Q: The target is a Kazal-like domain-containing protein from Bacteroidota: MNRFFCCLAATLLISCKTAQTDCIDTAKINPEALCTMQFDPVCGCNKQTYSNACLAENAGVTAYTKGACPE

The starting nanobody, numbered sequentially, is: QVQLQESGGGLVQAGGSLRLSCAASGSISSSNYLGWYRQAPGKQRELVAVILDGDAYYADSVKGRFTISRDNAKNTVYLQMDSLRPEDTAVYYCNAYNFAVSGNSYWGQGTQVTVSS

Predicted complex (target, then binder):
């Protein structure tokens, strides 16, 4: 039996992508980034509030909206 | 203030497995990225894996071989490393990055992993 058929049968499991979301780009994560301390919050595509856009971008967030995430 | 202490490094044969632990002291919140970075001699430090609020993210070079996990009760982050290769040889650093508080970042002292062929 070819394992490729198991993968194709798991297409219904594609929705179970293990954190393969487009929201976080690991290449952009920079824990040494120098961001201002200005509080100008943004809501990331991962529904996490970041204190400002610089922090969101250096946390790997690929899309965000102005303002804190709704509670 | 967060202090991080790595353990579990050592010498292992290629194809083998190793599990790293990072014990955190101090306050760790849901707004912290917890993760592992590594640095080989003469190379830049690179991301291996991070976990945020139960979601895990991996560098392409380790996908399918390494697994990051967190035990909140023990305030500890783990890196299970399977199918190890000589190119995985590096000092592995635990990192906590708090994106809610001006990007404060804390690092452990590192633990050496050596994979022999």
């Amino acid at each position: 039996m070819n394992r490729f058929f198991c993968c194709l049968a798991a297409t219904l499991l594609i929705s179970c992508k293990t954190a393969q979301t487009d929201c976080i780009d690991t290449a952009k994560i920079n824990p040494e980034a120098l961001c201002t301390m200005q509080f100008d919050p943004v809501c990331g595509c991962n529904k996490q509030t970041y204190s400002n856009a610089c922090l969101a971008e250096n946390a790997g967030v690929t899309a965000y909206t102005k303002g804190a995430c709704p509670e | 203030q967060v202090q991080l202490q790595e353990s579990g490094g050592g010498l292992v044969q290629a194809g083998g497995s190793l599990r790293l632990s990072c014990a955190a002291s101090g306050s760790i919140s849901s707004s912290n990225y917890l993760g592992w970075y590594r640095q080989a001699p003469g190379k830049q430090r690179e991301l291996v894996a991070v976990i945020l609020d139960g979601d895990a993210y991996y560098a392409d070079s380790v996908k399918g071989r390494f697994t990051i996990s967190r035990d909140n009760a023990k305030n500890t982050v783990y890196l299970q490393m399977d199918s190890l290769r000589p190119e995985d040889t590096a000092v592995y650093y635990c990192n906590a990055y708090n994106f809610a508080v001006s990007g404060n970042s804390y690092w452990g002292q590192g633990t050496q992993v050596t994979v022999s062929s």

A: All structures here are computed, as is every judgement of whether a change helps or harms binding.

Q: Binder S30 has no steady contact, while N95 rests against target P31. Is S30Q+N95Y likely to strengthen binding?

A: No, it probably weakens it. The mutant cannot be placed reliably. Tyrosine may crowd P31, but neither change is tested alone.

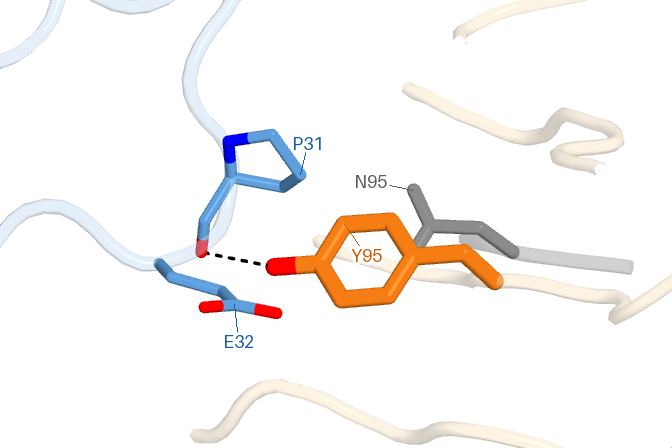
N95Y near target P31 and E32, with the old side chain gray, the new one orange and target residues blue. Dashes in these pictures mark polar contacts in a single prediction; the text follows the consensus of the predictions, so the two can differ.

Q: In CDR3, Y97 touches target P31 and A100 hydrogen-bonds through its backbone to target S51. Your verdict on Y97R+A100M?

A: A predicted help, and this becomes the reference. R97 hydrogen-bonds to the target backbone at P31 and A33, plausibly because arginine offers long-reaching donors. M100 keeps the S51 link and lies against target Y50. Either could drive the gain.

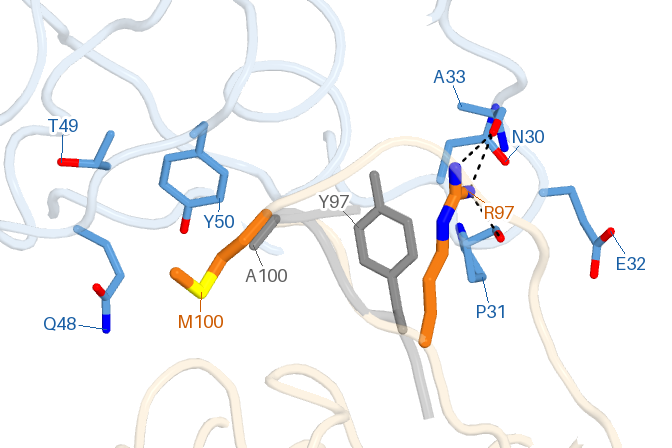
Y97R+A100M with target N30 to A33 and Q48 to Y50.

Q: Binder F99 nestles among target I29, N30, P31, N58 and A59; N104 grazes target L34. How does F99L+N104V affect the bound state?

A: It is predicted to be greatly destabilised, with no dependable pose. The well-surrounded F99 is the likelier loss.

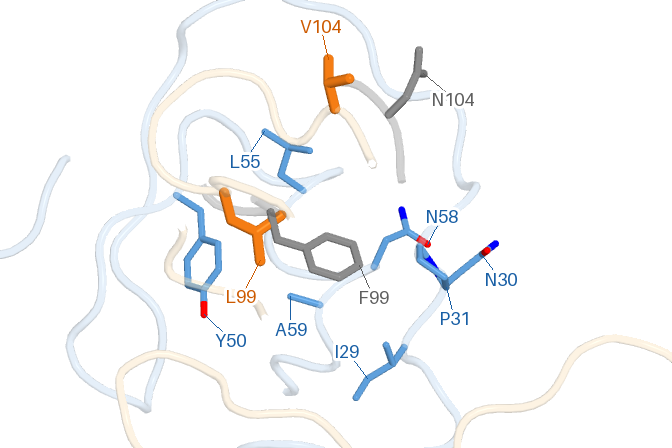
F99L+N104V with target I29, P31, N58 and A59.

Q: CDR1's Y33 touches target I29, and R97 holds the target backbone. Is Y33F+R97L likely to strengthen binding?

A: No, it probably weakens it. F33 keeps I29 and L97 touches P31, but leucine cannot supply arginine's hydrogen bonds, the likely cost. A new salt bridge from binder R45 to target E32 does not compensate.

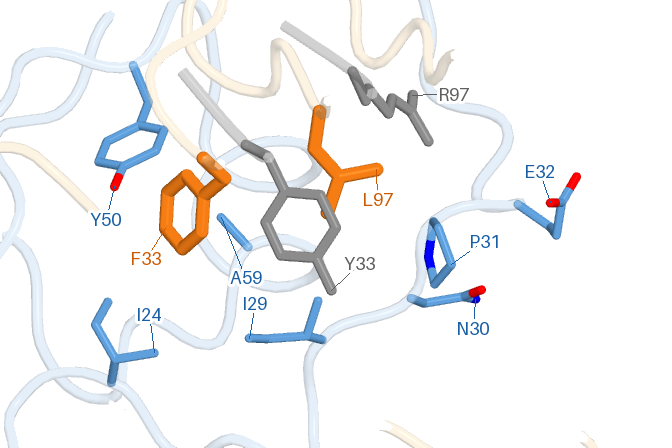
Y33F+R97L with target I29, P31 and A59.

Q: Binder S102 touches target M37 and hydrogen-bonds to the target's C35 backbone; S105 bonds to its P31 backbone. Is S102A+S105Y a help, a hindrance or neither?

A: Neither, by prediction, so the reference stays. Both hydrogen bonds go, while A102 keeps M37 and Y105 meets target E32. Those bonds may be dispensable, or the changes may offset each other.

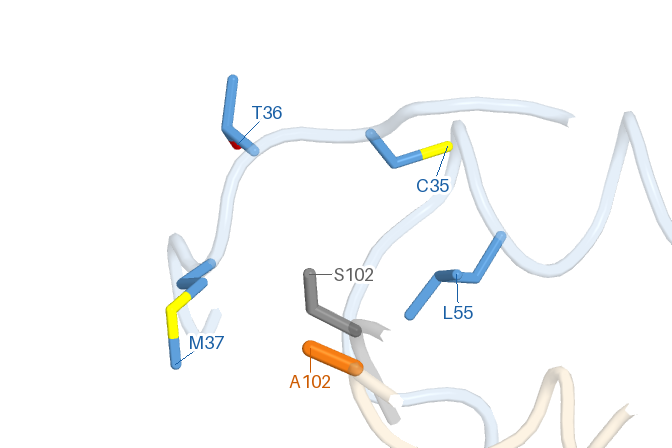
S102A with target C35 and M37.

Q: What about F99L alone, replacing the ring between the target's I29 loop and N58 helix? What happens to the bound state?

A: It is predicted to be severely destabilised, again without a reliable pose. This change suffices for the damage. Leucine is hydrophobic too, so the site probably needs the ring's size and flat shape.

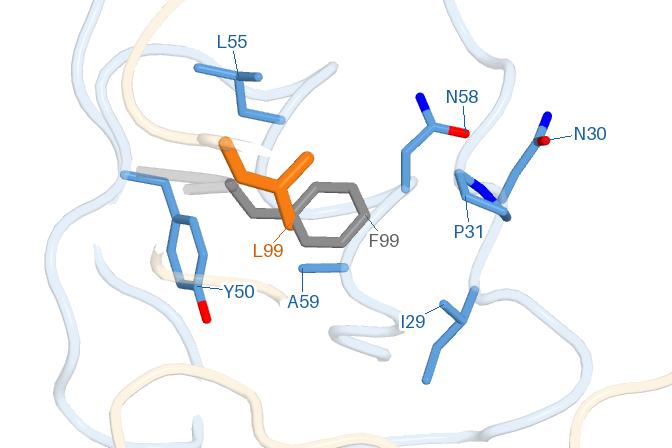
F99L with target I29, P31, N58 and A59.

Q: CDR2's L52 touches target I24, and S105 bonds to P31. Should L52F+S105E strengthen binding?

A: No, it probably weakens it. F52 meets target Q48 instead, and binder D53 loses target N46, Q48 and Y50, although Y33 gains Y50 and A59. E105 puts a negative charge beside target E32. Either the rearrangement or repulsion could be responsible.

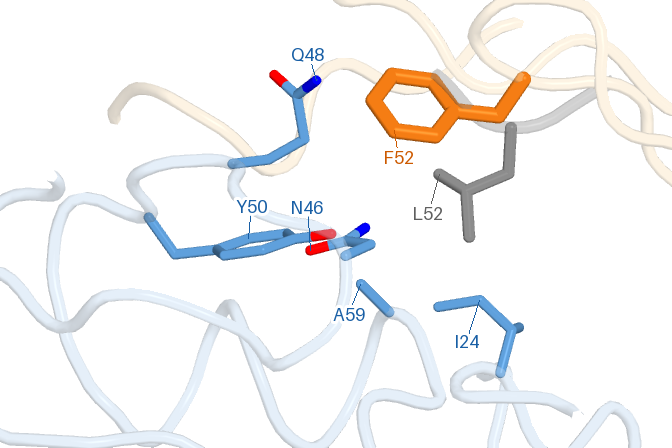
L52F with target I24, N46, Q48 and Y50.

Q: What is your verdict on S102R, replacing the serine beside target C35 and M37?

A: A predicted hindrance. Arginine keeps M37 but loses the C35 bond. Alanine loses it too, so bulk or charge is the likelier problem.

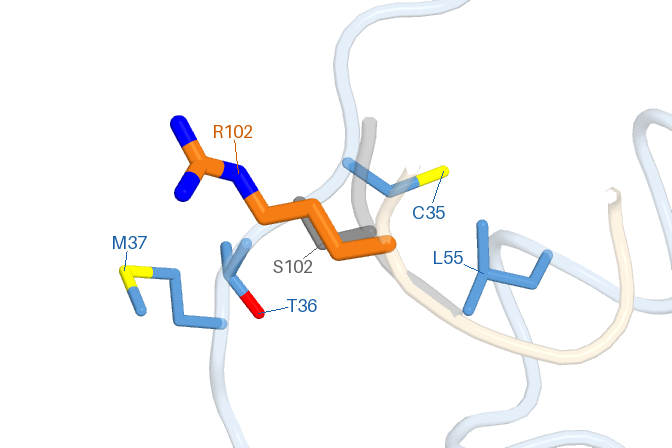
S102R with target C35 and M37.

Q: Y33D+F99L replaces two binder rings that touch target I29. How does the bound state fare?

A: It is predicted to be strongly destabilised, and the pose is uncertain. F99L does that alone, so little can be learned about aspartate.

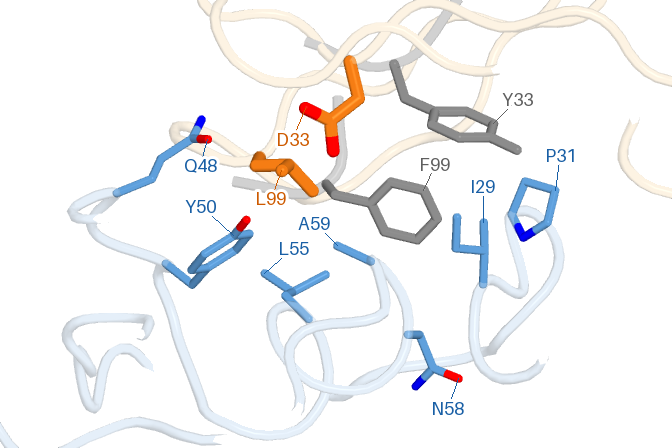
Y33D+F99L with target I29, P31, Y50 and A59.

Q: With Y33 against target I29 and S102 beside C35 and M37, is Y33M+S102A likely to strengthen binding?

A: Yes, the predicted gain is large, and this is the new reference. M33 keeps I29 and A102 keeps M37. Framework L47 gains target T26 and I29, while L52 loses I24 and D53 loses N46 and Q48. Flexible methionine may let the hydrophobic surfaces settle together, but neither change is isolated.

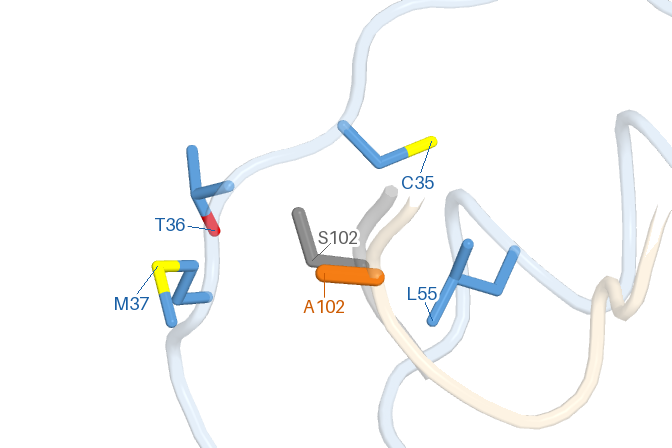
S102A with target C35, M37 and L55.

Q: Binder V50 touches target I29, and V101 brushes target S51 and L55. Does V50M+V101I help or hinder?

A: It is expected to hinder. Both positions keep their contacts and M33 gains target A59, but L47 loses I29 and F99 loses P31. The longer M50 may displace its neighbours.

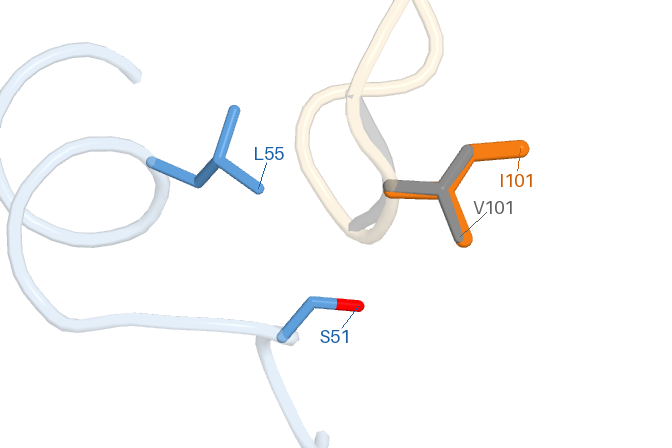
V101I with target S51 and L55.

Q: M33 sits against target I29, and R97 bonds to the target's P31 and A33 backbone. How would you characterise the bound state with M33Y+R97F?

A: Greatly destabilised, in the prediction. Y33 trades I29 for A59, and F97 touches P31 and A59 without the hydrogen bonds. Both changes remove features of earlier gains, so they may share the cost.

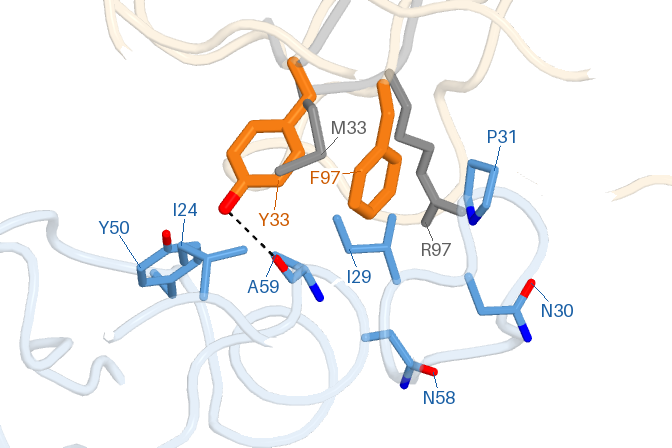
M33Y+R97F with target I29, P31 and A59.

Q: Is S105K, replacing the binder serine bonded to target P31, likely to strengthen binding?

A: No, it probably weakens it, despite a salt bridge to target E32. The P31 bond goes and F99 loses I29, though A102 gains L55. A charge pair, perhaps exposed to water, apparently cannot repay those losses.

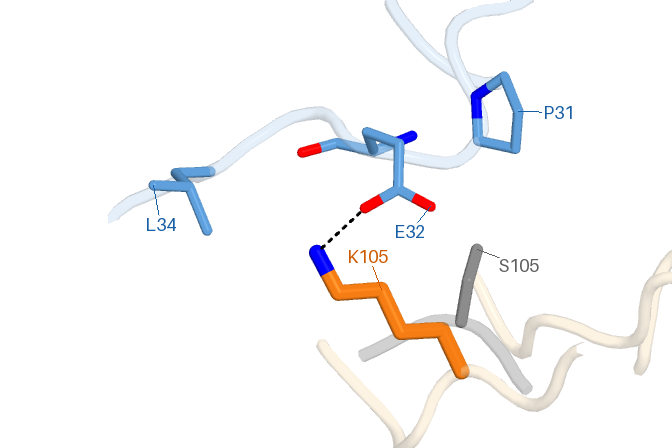
S105K with target P31, E32 and L34.

Q: Binder Y58 only skims target T26, while S105 holds P31. Your verdict on Y58M+S105M?

A: A predicted hindrance. M58 remains peripheral, M105 swaps the P31 bond for contact with E32, and F99 loses I29. That resembles the lysine mutant, though the earlier tyrosine pairing shows that replacing S105 is not always costly.

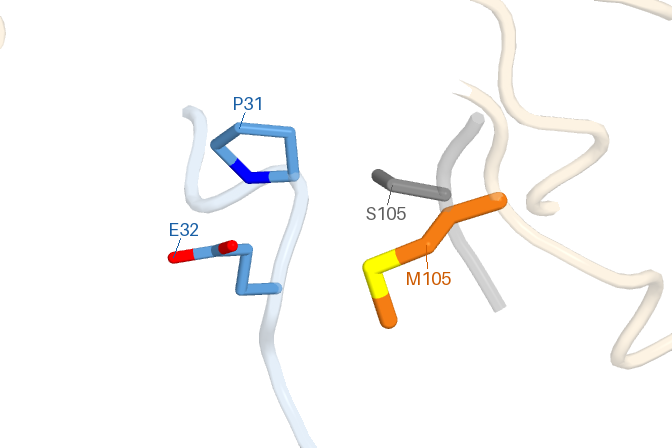
S105M with target P31 and E32.

Q: In this reference F99 also reaches target Y50, and A102 touches M37. What does F99L+A102I do to the bound state?

A: It is predicted to destabilise it heavily, leaving no trustworthy pose. F99L probably masks any effect of isoleucine.

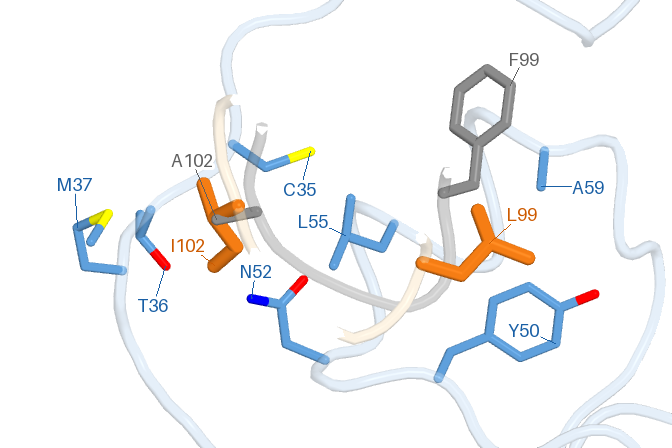
F99L+A102I with target M37, Y50, L55 and A59.

Q: Binder V101 lies just within reach of target S51 and L55. Is V101L likely to strengthen binding?

A: Yes, likely, and it becomes the reference. L101 only grazes S51, A102 gains L55, and F99 loses I29 and P31. These contacts do not explain the gain.

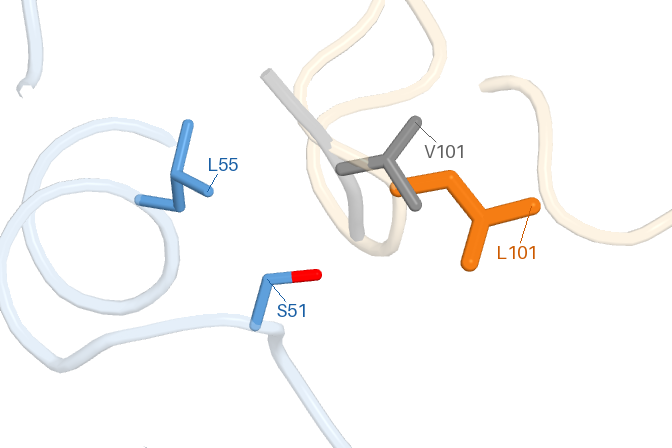
V101L with target S51 and L55.

Q: Which design is best overall?

A: The one carrying Y33M+Y97R+A100M+V101L+S102A, with a confidently modelled interface and far better predicted binding than the start: QVQLQESGGGLVQAGGSLRLSCAASGSISSSNMLGWYRQAPGKQRELVAVILDGDAYYADSVKGRFTISRDNAKNTVYLQMDSLRPEDTAVYYCNARNFMLAGNSYWGQGTQVTVSS

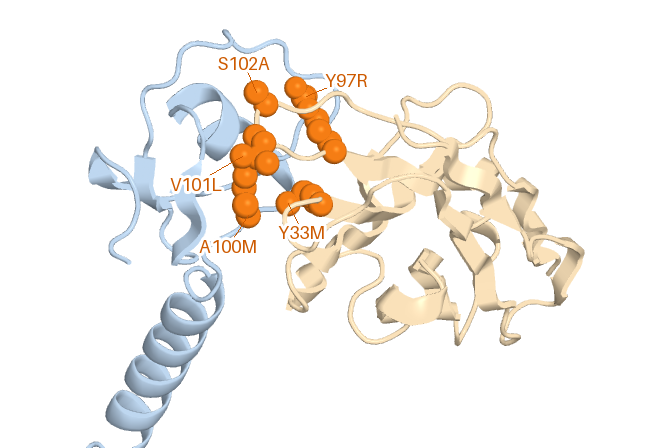
The final complex, with the target pale blue, the binder pale orange and side chains that differ from the start as orange spheres.

Q: What does this target want from a binder?

A: The predictions most clearly favor phenylalanine at binder 99, against target N30, Y50, N58 and A59. They also favor arginine at 97, bonding to the P31 and A33 backbone, and methionine at 100, covering Q48 and Y50 while its backbone pairs with S51. The evidence for those two comes from paired changes.

Around target I29 they favor the hydrophobic side chains of binder M33, L47 and V50. Framework Y37 and W107 cover target P31, and W107 and the small, polar S105 hydrogen-bond to E32. Leucine suits binder 101, and a small residue suits 102.

They argue against leucine at 99, arginine at 102 and lysine at 105 and, less certainly, against purely hydrophobic residues at 97 or an acid facing target E32.